User: The target is a bacteriophage protein: MPSLQAYTYRMPAGFAGDLQRAEVATVETQQIDSSAPPTAFGVAVKLVSGKVQPINSGSDTAAAVYGVNLRAYPIQTNGSDPLGTSTPPVAGLTDILKRGYVNVQLNGATAAAKGGTVYVRVANASAGKPIGGFEAAADGANTVAMPASWYFTGPADAYSITEIAINI
The starting design is a 78-residue minibinder: HHYYDYYVKRIIRKAKFLLEKMGEEEFKDFVRNMVNYLAGNRDFLRYLLRVISAREYKDEKERRMYNFMKEKIREELQ

Co-folded model of the target and the binder:
Amino acid sequence: MPSLQAYTYRMPAGFAGDLQRAEVATVETQQIDSSAPPTAFGVAVKLVSGKVQPINSGSDTAAAVYGVNLRAYPIQTNGSDPLGTSTPPVAGLTDILKRGYVNVQLNGATAAAKGGTVYVRVANASAGKPIGGFEAAADGANTVAMPASWYFTGPADAYSITEIAINI
Amino acid sequence: HHYYDYYVKRIIRKAKFLLEKMGEEEFKDFVRNMVNYLAGNRDFLRYLLRVISAREYKDEKERRMYNFMKEKIREELQ
Repeated sequence: MPSLQAYTYRMPAGFAGDLQRAEVATVETQQIDSSAPPTAFGVAVKLVSGKVQPINSGSDTAAAVYGVNLRAYPIQTNGSDPLGTSTPPVAGLTDILKRGYVNVQLNGATAAAKGGTVYVRVANASAGKPIGGFEAAADGANTVAMPASWYFTGPADAYSITEIAINI
Repeated sequence: HHYYDYYVKRIIRKAKFLLEKMGEEEFKDFVRNMVNYLAGNRDFLRYLLRVISAREYKDEKERRMYNFMKEKIREELQ
């Protein structure tokens, strides 16, 4: 009964933080703020005193978003990622996408559509809607709309992974 | 994977930063963490090993530190 193999061969978009279309990416290496490090790849991040923190405050604005933190290494060629390697380091260096395309996890049930506005959650986390994550619909003061140069490039896959363009 | 060269470039850039701006222990920690993350991507580890083995290094410190990286990758590939 090989039903799960079909899902593996219909490649998910990847994992959150997986850089897409690397030939057009602008990437910066930055120091992690170990007092408030990102806890997931592919989330909105800010610089605080020159170090990287995730978006983590209801007072964070769209202008505070410095970029999206990237996985440092390619996933396996079959689209899987080893267990236990999916969390970012809490100190040292991280790569931040400033311009280009990246896979992110889509918060919530509202479908992403090509060209849709990207919202970043800044407050009131809930199941499936962590702060610093990306959403396809506004949620009042709990989200901030990114500029039009941020947009979804299509719908999410079966694992809620979708590609966004940033500053394109 | 058609973007392996991108990740190799990023790894080398970070390794160079660590050697120039931090220290040997930070470099070694980076290598250990890198190999741990890449344990499930043997194709990329082989590719990285080939690339760093073909490079010329500017001085003995750089050669010794990249030899450490090569040895850790080889250990994982065994």
Where do they meet?

Advisor: Binder helices 1 and 2 and the start of helix 3 surround a target loop bearing Tyr73 and Pro74. Helix 1 also crosses target strands carrying Val27, Thr29, Leu93 and Asp95. All structures and effects on binding here are computed, not measured.

User: What does Asp43Glu do?

Advisor: Predicted affinity is much higher, and this becomes the running best. Neither side chain, in helix 3, holds a steady target contact, so the contacts do not explain the gain.

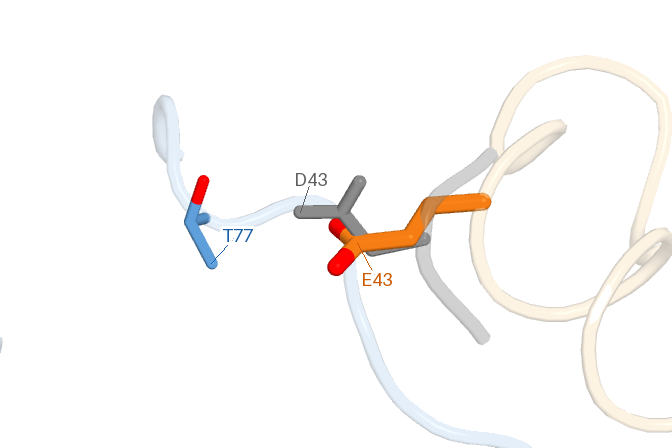
Asp43Glu near target Thr77, with the old side chain gray, the new one orange and the target blue. Throughout, dashed lines are the polar contacts of just the one model drawn; the text follows the consensus of the predictions, so the two can differ.

User: And Tyr4Leu/Tyr7Trp/Leu38Ile?

Advisor: Predicted binding is far weaker. In the running best, binder Tyr4, Tyr7 and Leu38 together cover target Ala72 through Pro74. The variant cannot be placed reliably; reshaping that pocket may spoil its fit, but no single swap can be blamed.

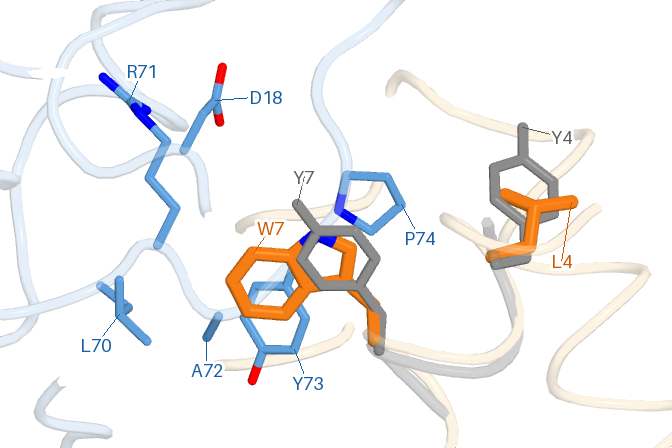
Tyr7Trp and Tyr4Leu overlaid on the earlier pose, near target Ala72, Tyr73 and Pro74.

User: What about Leu18Ala/Leu38Asn/Ala54Glu?

Advisor: Together they are predicted to improve binding, and all three carry forward. Ala18 in helix 1 gives up most of leucine's contact with target Leu93, Asn38 in helix 2 still meets target Tyr73, and position 54 in helix 3 has no steady partner.

Elsewhere, binder Tyr3 gains a hydrogen bond to the target's Ile75 backbone, and Tyr7 one to target Asp18, while Arg10 trades target Val27 and Thr29 for Leu70. These adjustments may account for the gain.

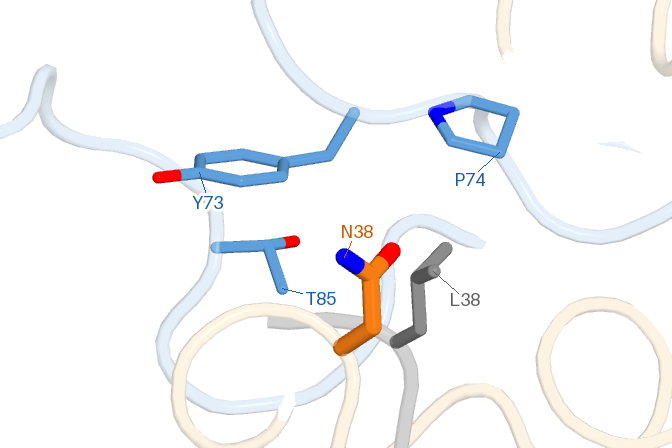
Leu38Asn beside target Tyr73, Pro74 and Thr85.

User: How does Tyr4His/Tyr7Ser/Arg13Met fare?

Advisor: This design is predicted to bind more weakly. Along helix 1, His4 loses target Pro74, while Ser7 loses the bond to target Asp18 and only grazes the loop. Position 13 stays marginal, and the binder shifts. Losing the broad tyrosine rings is a plausible cause.

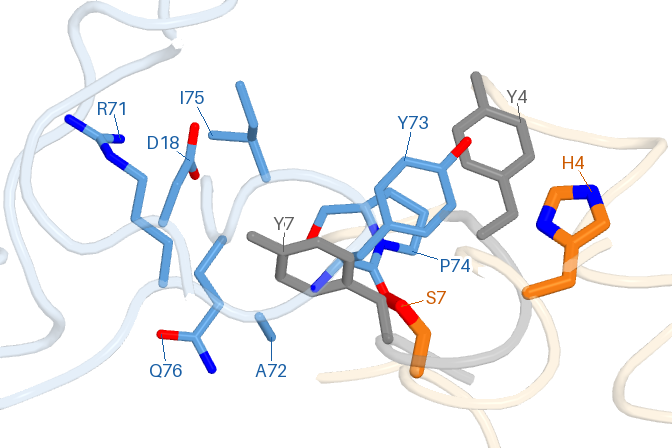
Tyr7Ser and Tyr4His near target Asp18, Tyr73 and Pro74.

User: What happens with Arg10His?

Advisor: Predicted affinity is lower. From helix 1, arginine forms a salt bridge with target Asp95, hydrogen-bonds to the Arg71 backbone and rests against Leu70. Histidine reaches only target Val27, probably being too short and too seldom charged to substitute.

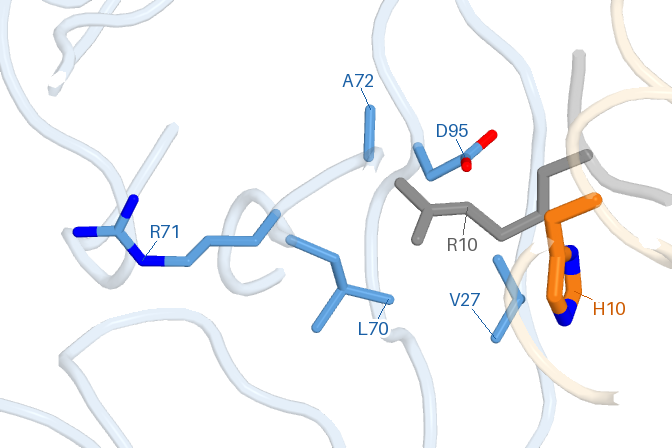
Arg10His among target Val27, Leu70, Arg71 and Asp95.

User: And Lys14Phe?

Advisor: It is predicted to impair binding severely. Lys14, a helical turn beyond Arg10, also pairs with target Asp95 and lies along Thr29 and Leu93. The variant has no dependable placement; lost charge and added bulk could both contribute.

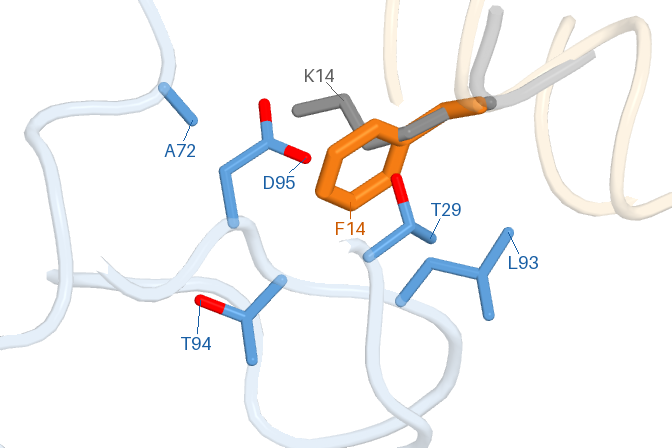
Lys14Phe overlaid on the earlier pose, near target Thr29, Leu93 and Asp95.

User: What does Tyr6Asn do?

Advisor: Predicted binding is stronger, making this the running best. The helix 1 tyrosine leans on target Leu19 and Ala22, which asparagine merely brushes. Binder Arg13 gains a hydrogen bond to the target's Val27 backbone, while Lys14 leaves target Thr29. A smaller residue may let the helix settle more favorably.

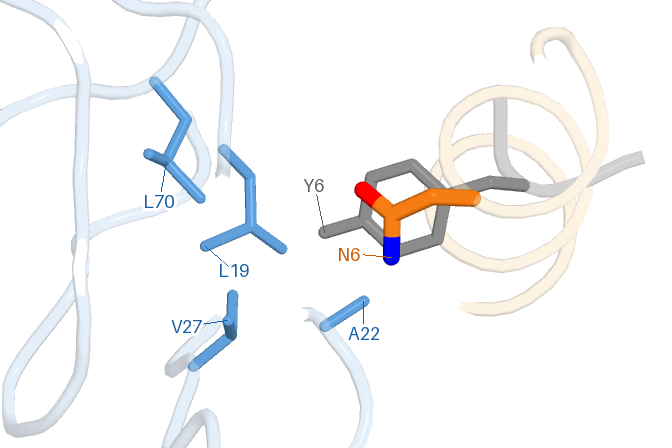
Tyr6Asn near target Leu19, Ala22 and Val27.

User: How about Ala39Arg?

Advisor: Predicted affinity is essentially unchanged, so alanine stays. Neither residue steadily engages the target from this binder loop.

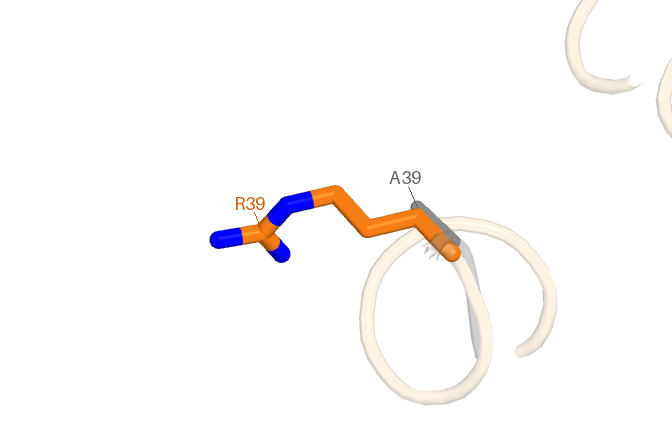
Ala39Arg, with no target residue close enough to draw.

User: And Tyr7Lys/Tyr37Thr/Phe44Ile?

Advisor: This combination is predicted to bind far more weakly. It removes a ring from each helix: Tyr7 spans target Arg71 through Pro74, Tyr37 meets target Tyr73 and Pro89, and Phe44 covers target Pro74. The new contacts are uncertain, but aromatic faces suit tyrosine and proline rings, so their loss may undo the pocket.

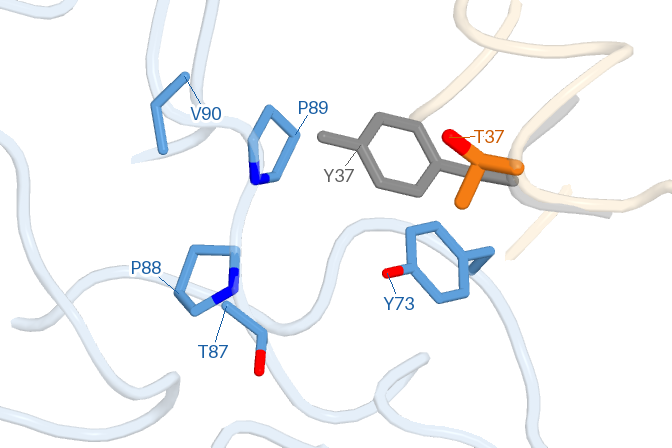
Tyr37Thr overlaid on the earlier pose, near target Tyr73 and Pro89.

User: What does Glu43Met change?

Advisor: Predicted binding stays about level, and glutamate remains. Neither has a lasting target contact, and the negative charge appears dispensable.

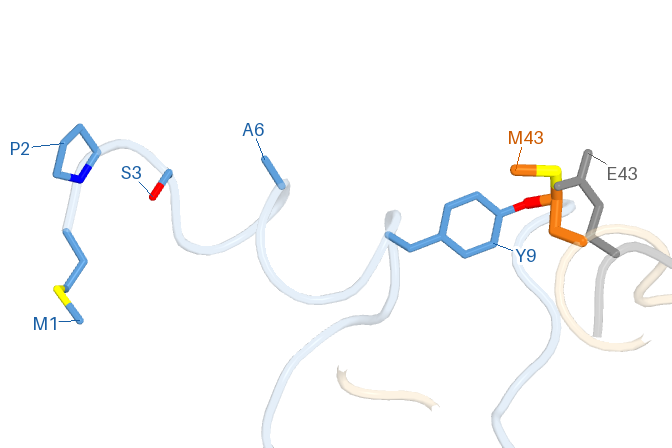
Glu43Met near target Met1, Pro2 and Ser3.

User: What about Lys14Ile?

Advisor: The swap is predicted to impair binding. Isoleucine still touches target Leu93 and Asp95 but cannot form the salt bridge. Binder Tyr3 and Arg10 also lose their hydrogen bonds to the target backbone, despite gaining other contacts. Taken with Lys14Phe, this suggests that the charge matters here.

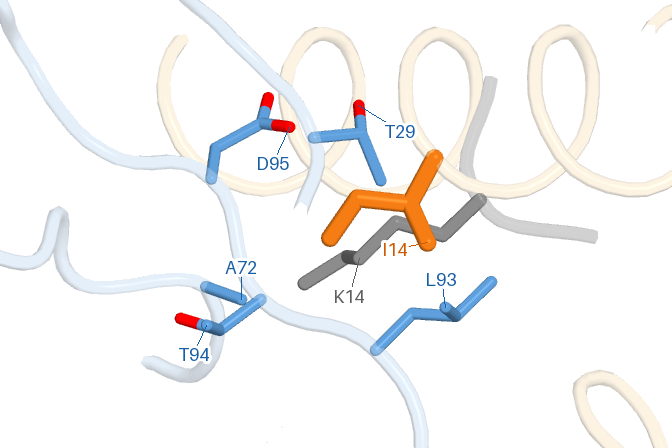
Lys14Ile beside target Leu93 and Asp95.

User: And Arg13Ser?

Advisor: Predicted affinity hardly moves, so the running best stands. Serine loses arginine's hold on target Val27, while binder Arg10 switches from target Leu70 and Arg71 to Val27 and Thr29, perhaps compensating.

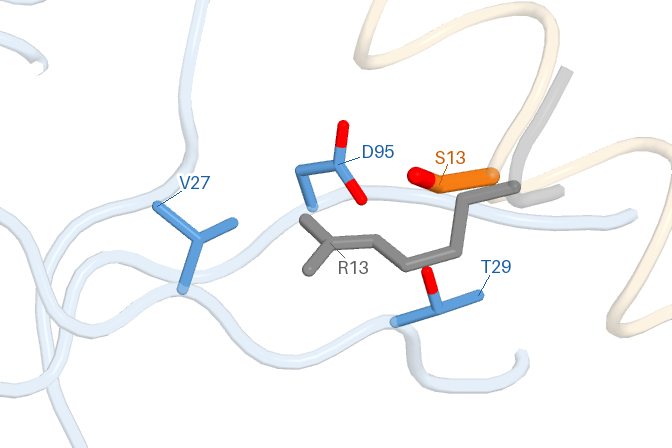
Arg13Ser near target Val27, Thr29 and Asp95.

User: How does Asn6Phe/Asn38Lys/Arg50Asp do?

Advisor: Predicted binding is much weaker. Phe6 presses against target Ala22, and binder Arg13 loses its backbone bond. Lys38 gives up target Tyr73 and just skims Ile75, while position 50 in helix 3 has no steady contact either way. Bulk at 6 or a long, charged chain at 38 could be responsible.

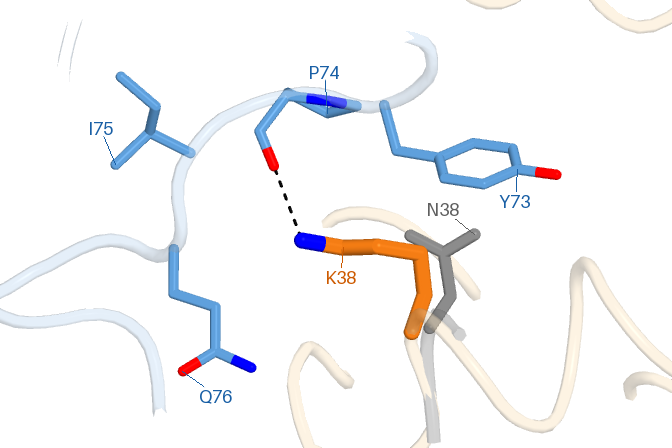
Asn38Lys near target Tyr73 and Ile75.

User: What about Phe17Asn/Met22Asn/Tyr37Leu?

Advisor: Predicted affinity is far lower. In helix 1, Phe17 covers target Thr29 and Leu93, and Met22 covers target Gln31 and Leu93. No trustworthy arrangement emerges for the variant. Polar asparagines probably shelter Leu93 poorly, and leucine may not replace the binder's Tyr37 ring against target Tyr73 and Pro89.

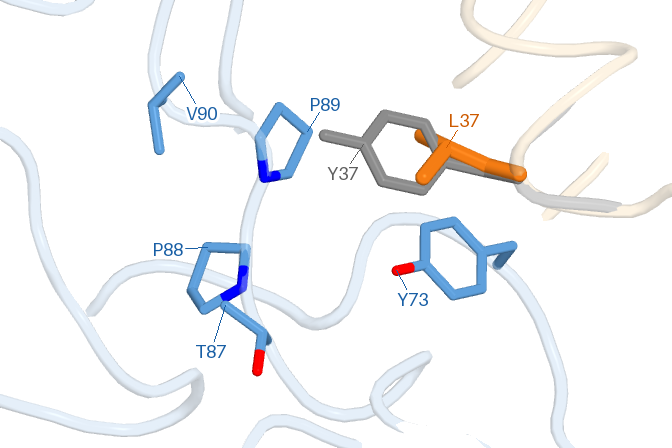
Tyr37Leu overlaid on the earlier pose, near target Tyr73 and Pro89.

User: And Arg13Leu?

Advisor: It is predicted to bind about as tightly, and is not kept. As with serine, contact with target Val27 disappears and binder Arg10 takes it up, suggesting that position 13 is tolerant.

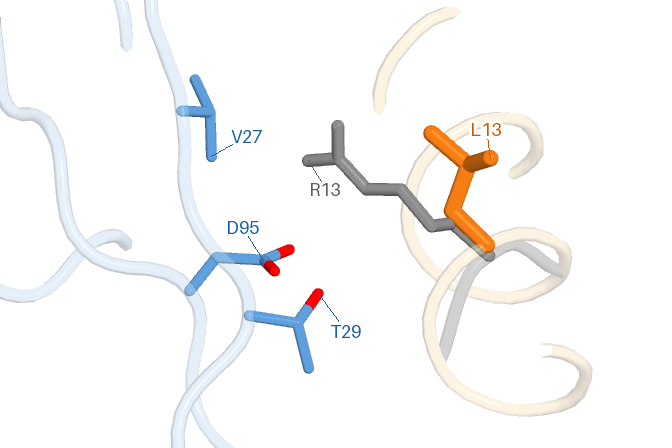
Arg13Leu near target Val27, Thr29 and Asp95.

User: What happens with Ala18Leu/Asn41Phe/Glu43Asp?

Advisor: This design is predicted to bind much more weakly. Leu18 regains target Leu93, but binder Met22 loses both Leu93 and Gln31. In the binder loop, Phe41 spreads over target Pro74, Ile75 and Gln76, where asparagine meets only Gln76. Asp43 has no steady partner. The larger residues may crowd the interface despite touching more of it.

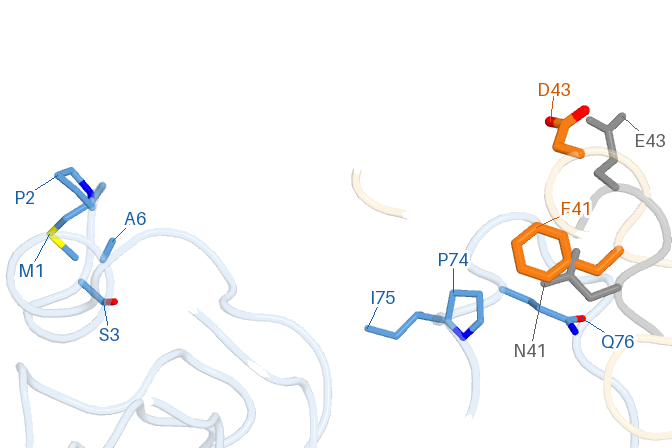
Asn41Phe and Glu43Asp near target Pro74, Ile75 and Gln76.

User: And Glu43Asp alone?

Advisor: Predicted binding is about the same, so glutamate stays. Aspartate adds a hydrogen bond to target Thr77 without evident benefit. This points to the other two swaps for the preceding loss, and shows that glutamate's early advantage does not hold in this background.

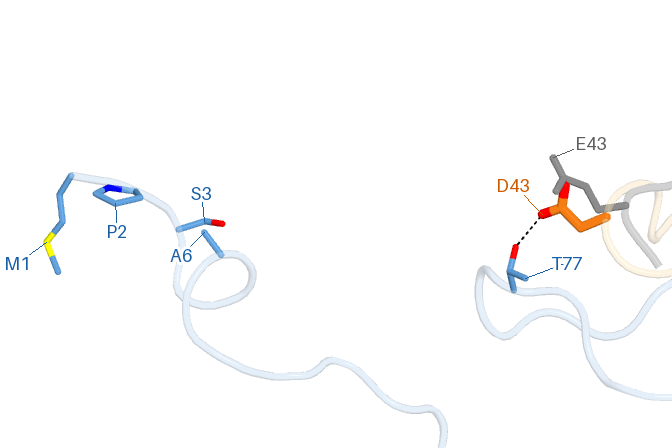
Glu43Asp near target Thr77, Met1 and Pro2.

User: Which design is best overall?

Advisor: The one carrying Tyr6Asn/Leu18Ala/Leu38Asn/Asp43Glu/Ala54Glu has a confidently modelled interface and far higher predicted affinity than the start: HHYYDNYVKRIIRKAKFALEKMGEEEFKDFVRNMVNYNAGNREFLRYLLRVISEREYKDEKERRMYNFMKEKIREELQ

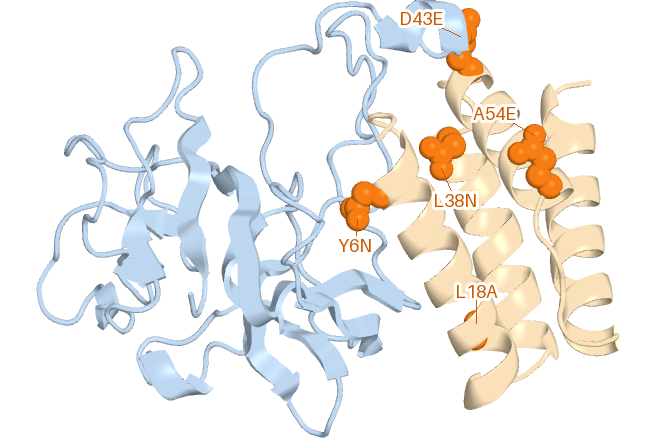
The final complex, with the target pale blue, the binder pale orange and changed side chains as orange spheres.

User: What does this target want from a binder?

Advisor: The predictions favor aromatic rings at binder positions 3, 4, 7, 37 and 44 around target Tyr73 and Pro74, and nonpolar side chains at 17 and 22 over target Leu93, though that evidence comes from contacts and combined swaps. Single swaps support long, positive side chains at 10 and 14 facing target Asp95, and the smaller asparagine over tyrosine at 6.

Binder positions 13 and 39 look tolerant, as does 43 in the final background. The predictions argue against stripping the rings or removing either salt bridge and, less certainly, against extra bulk at 18, 38 and 41.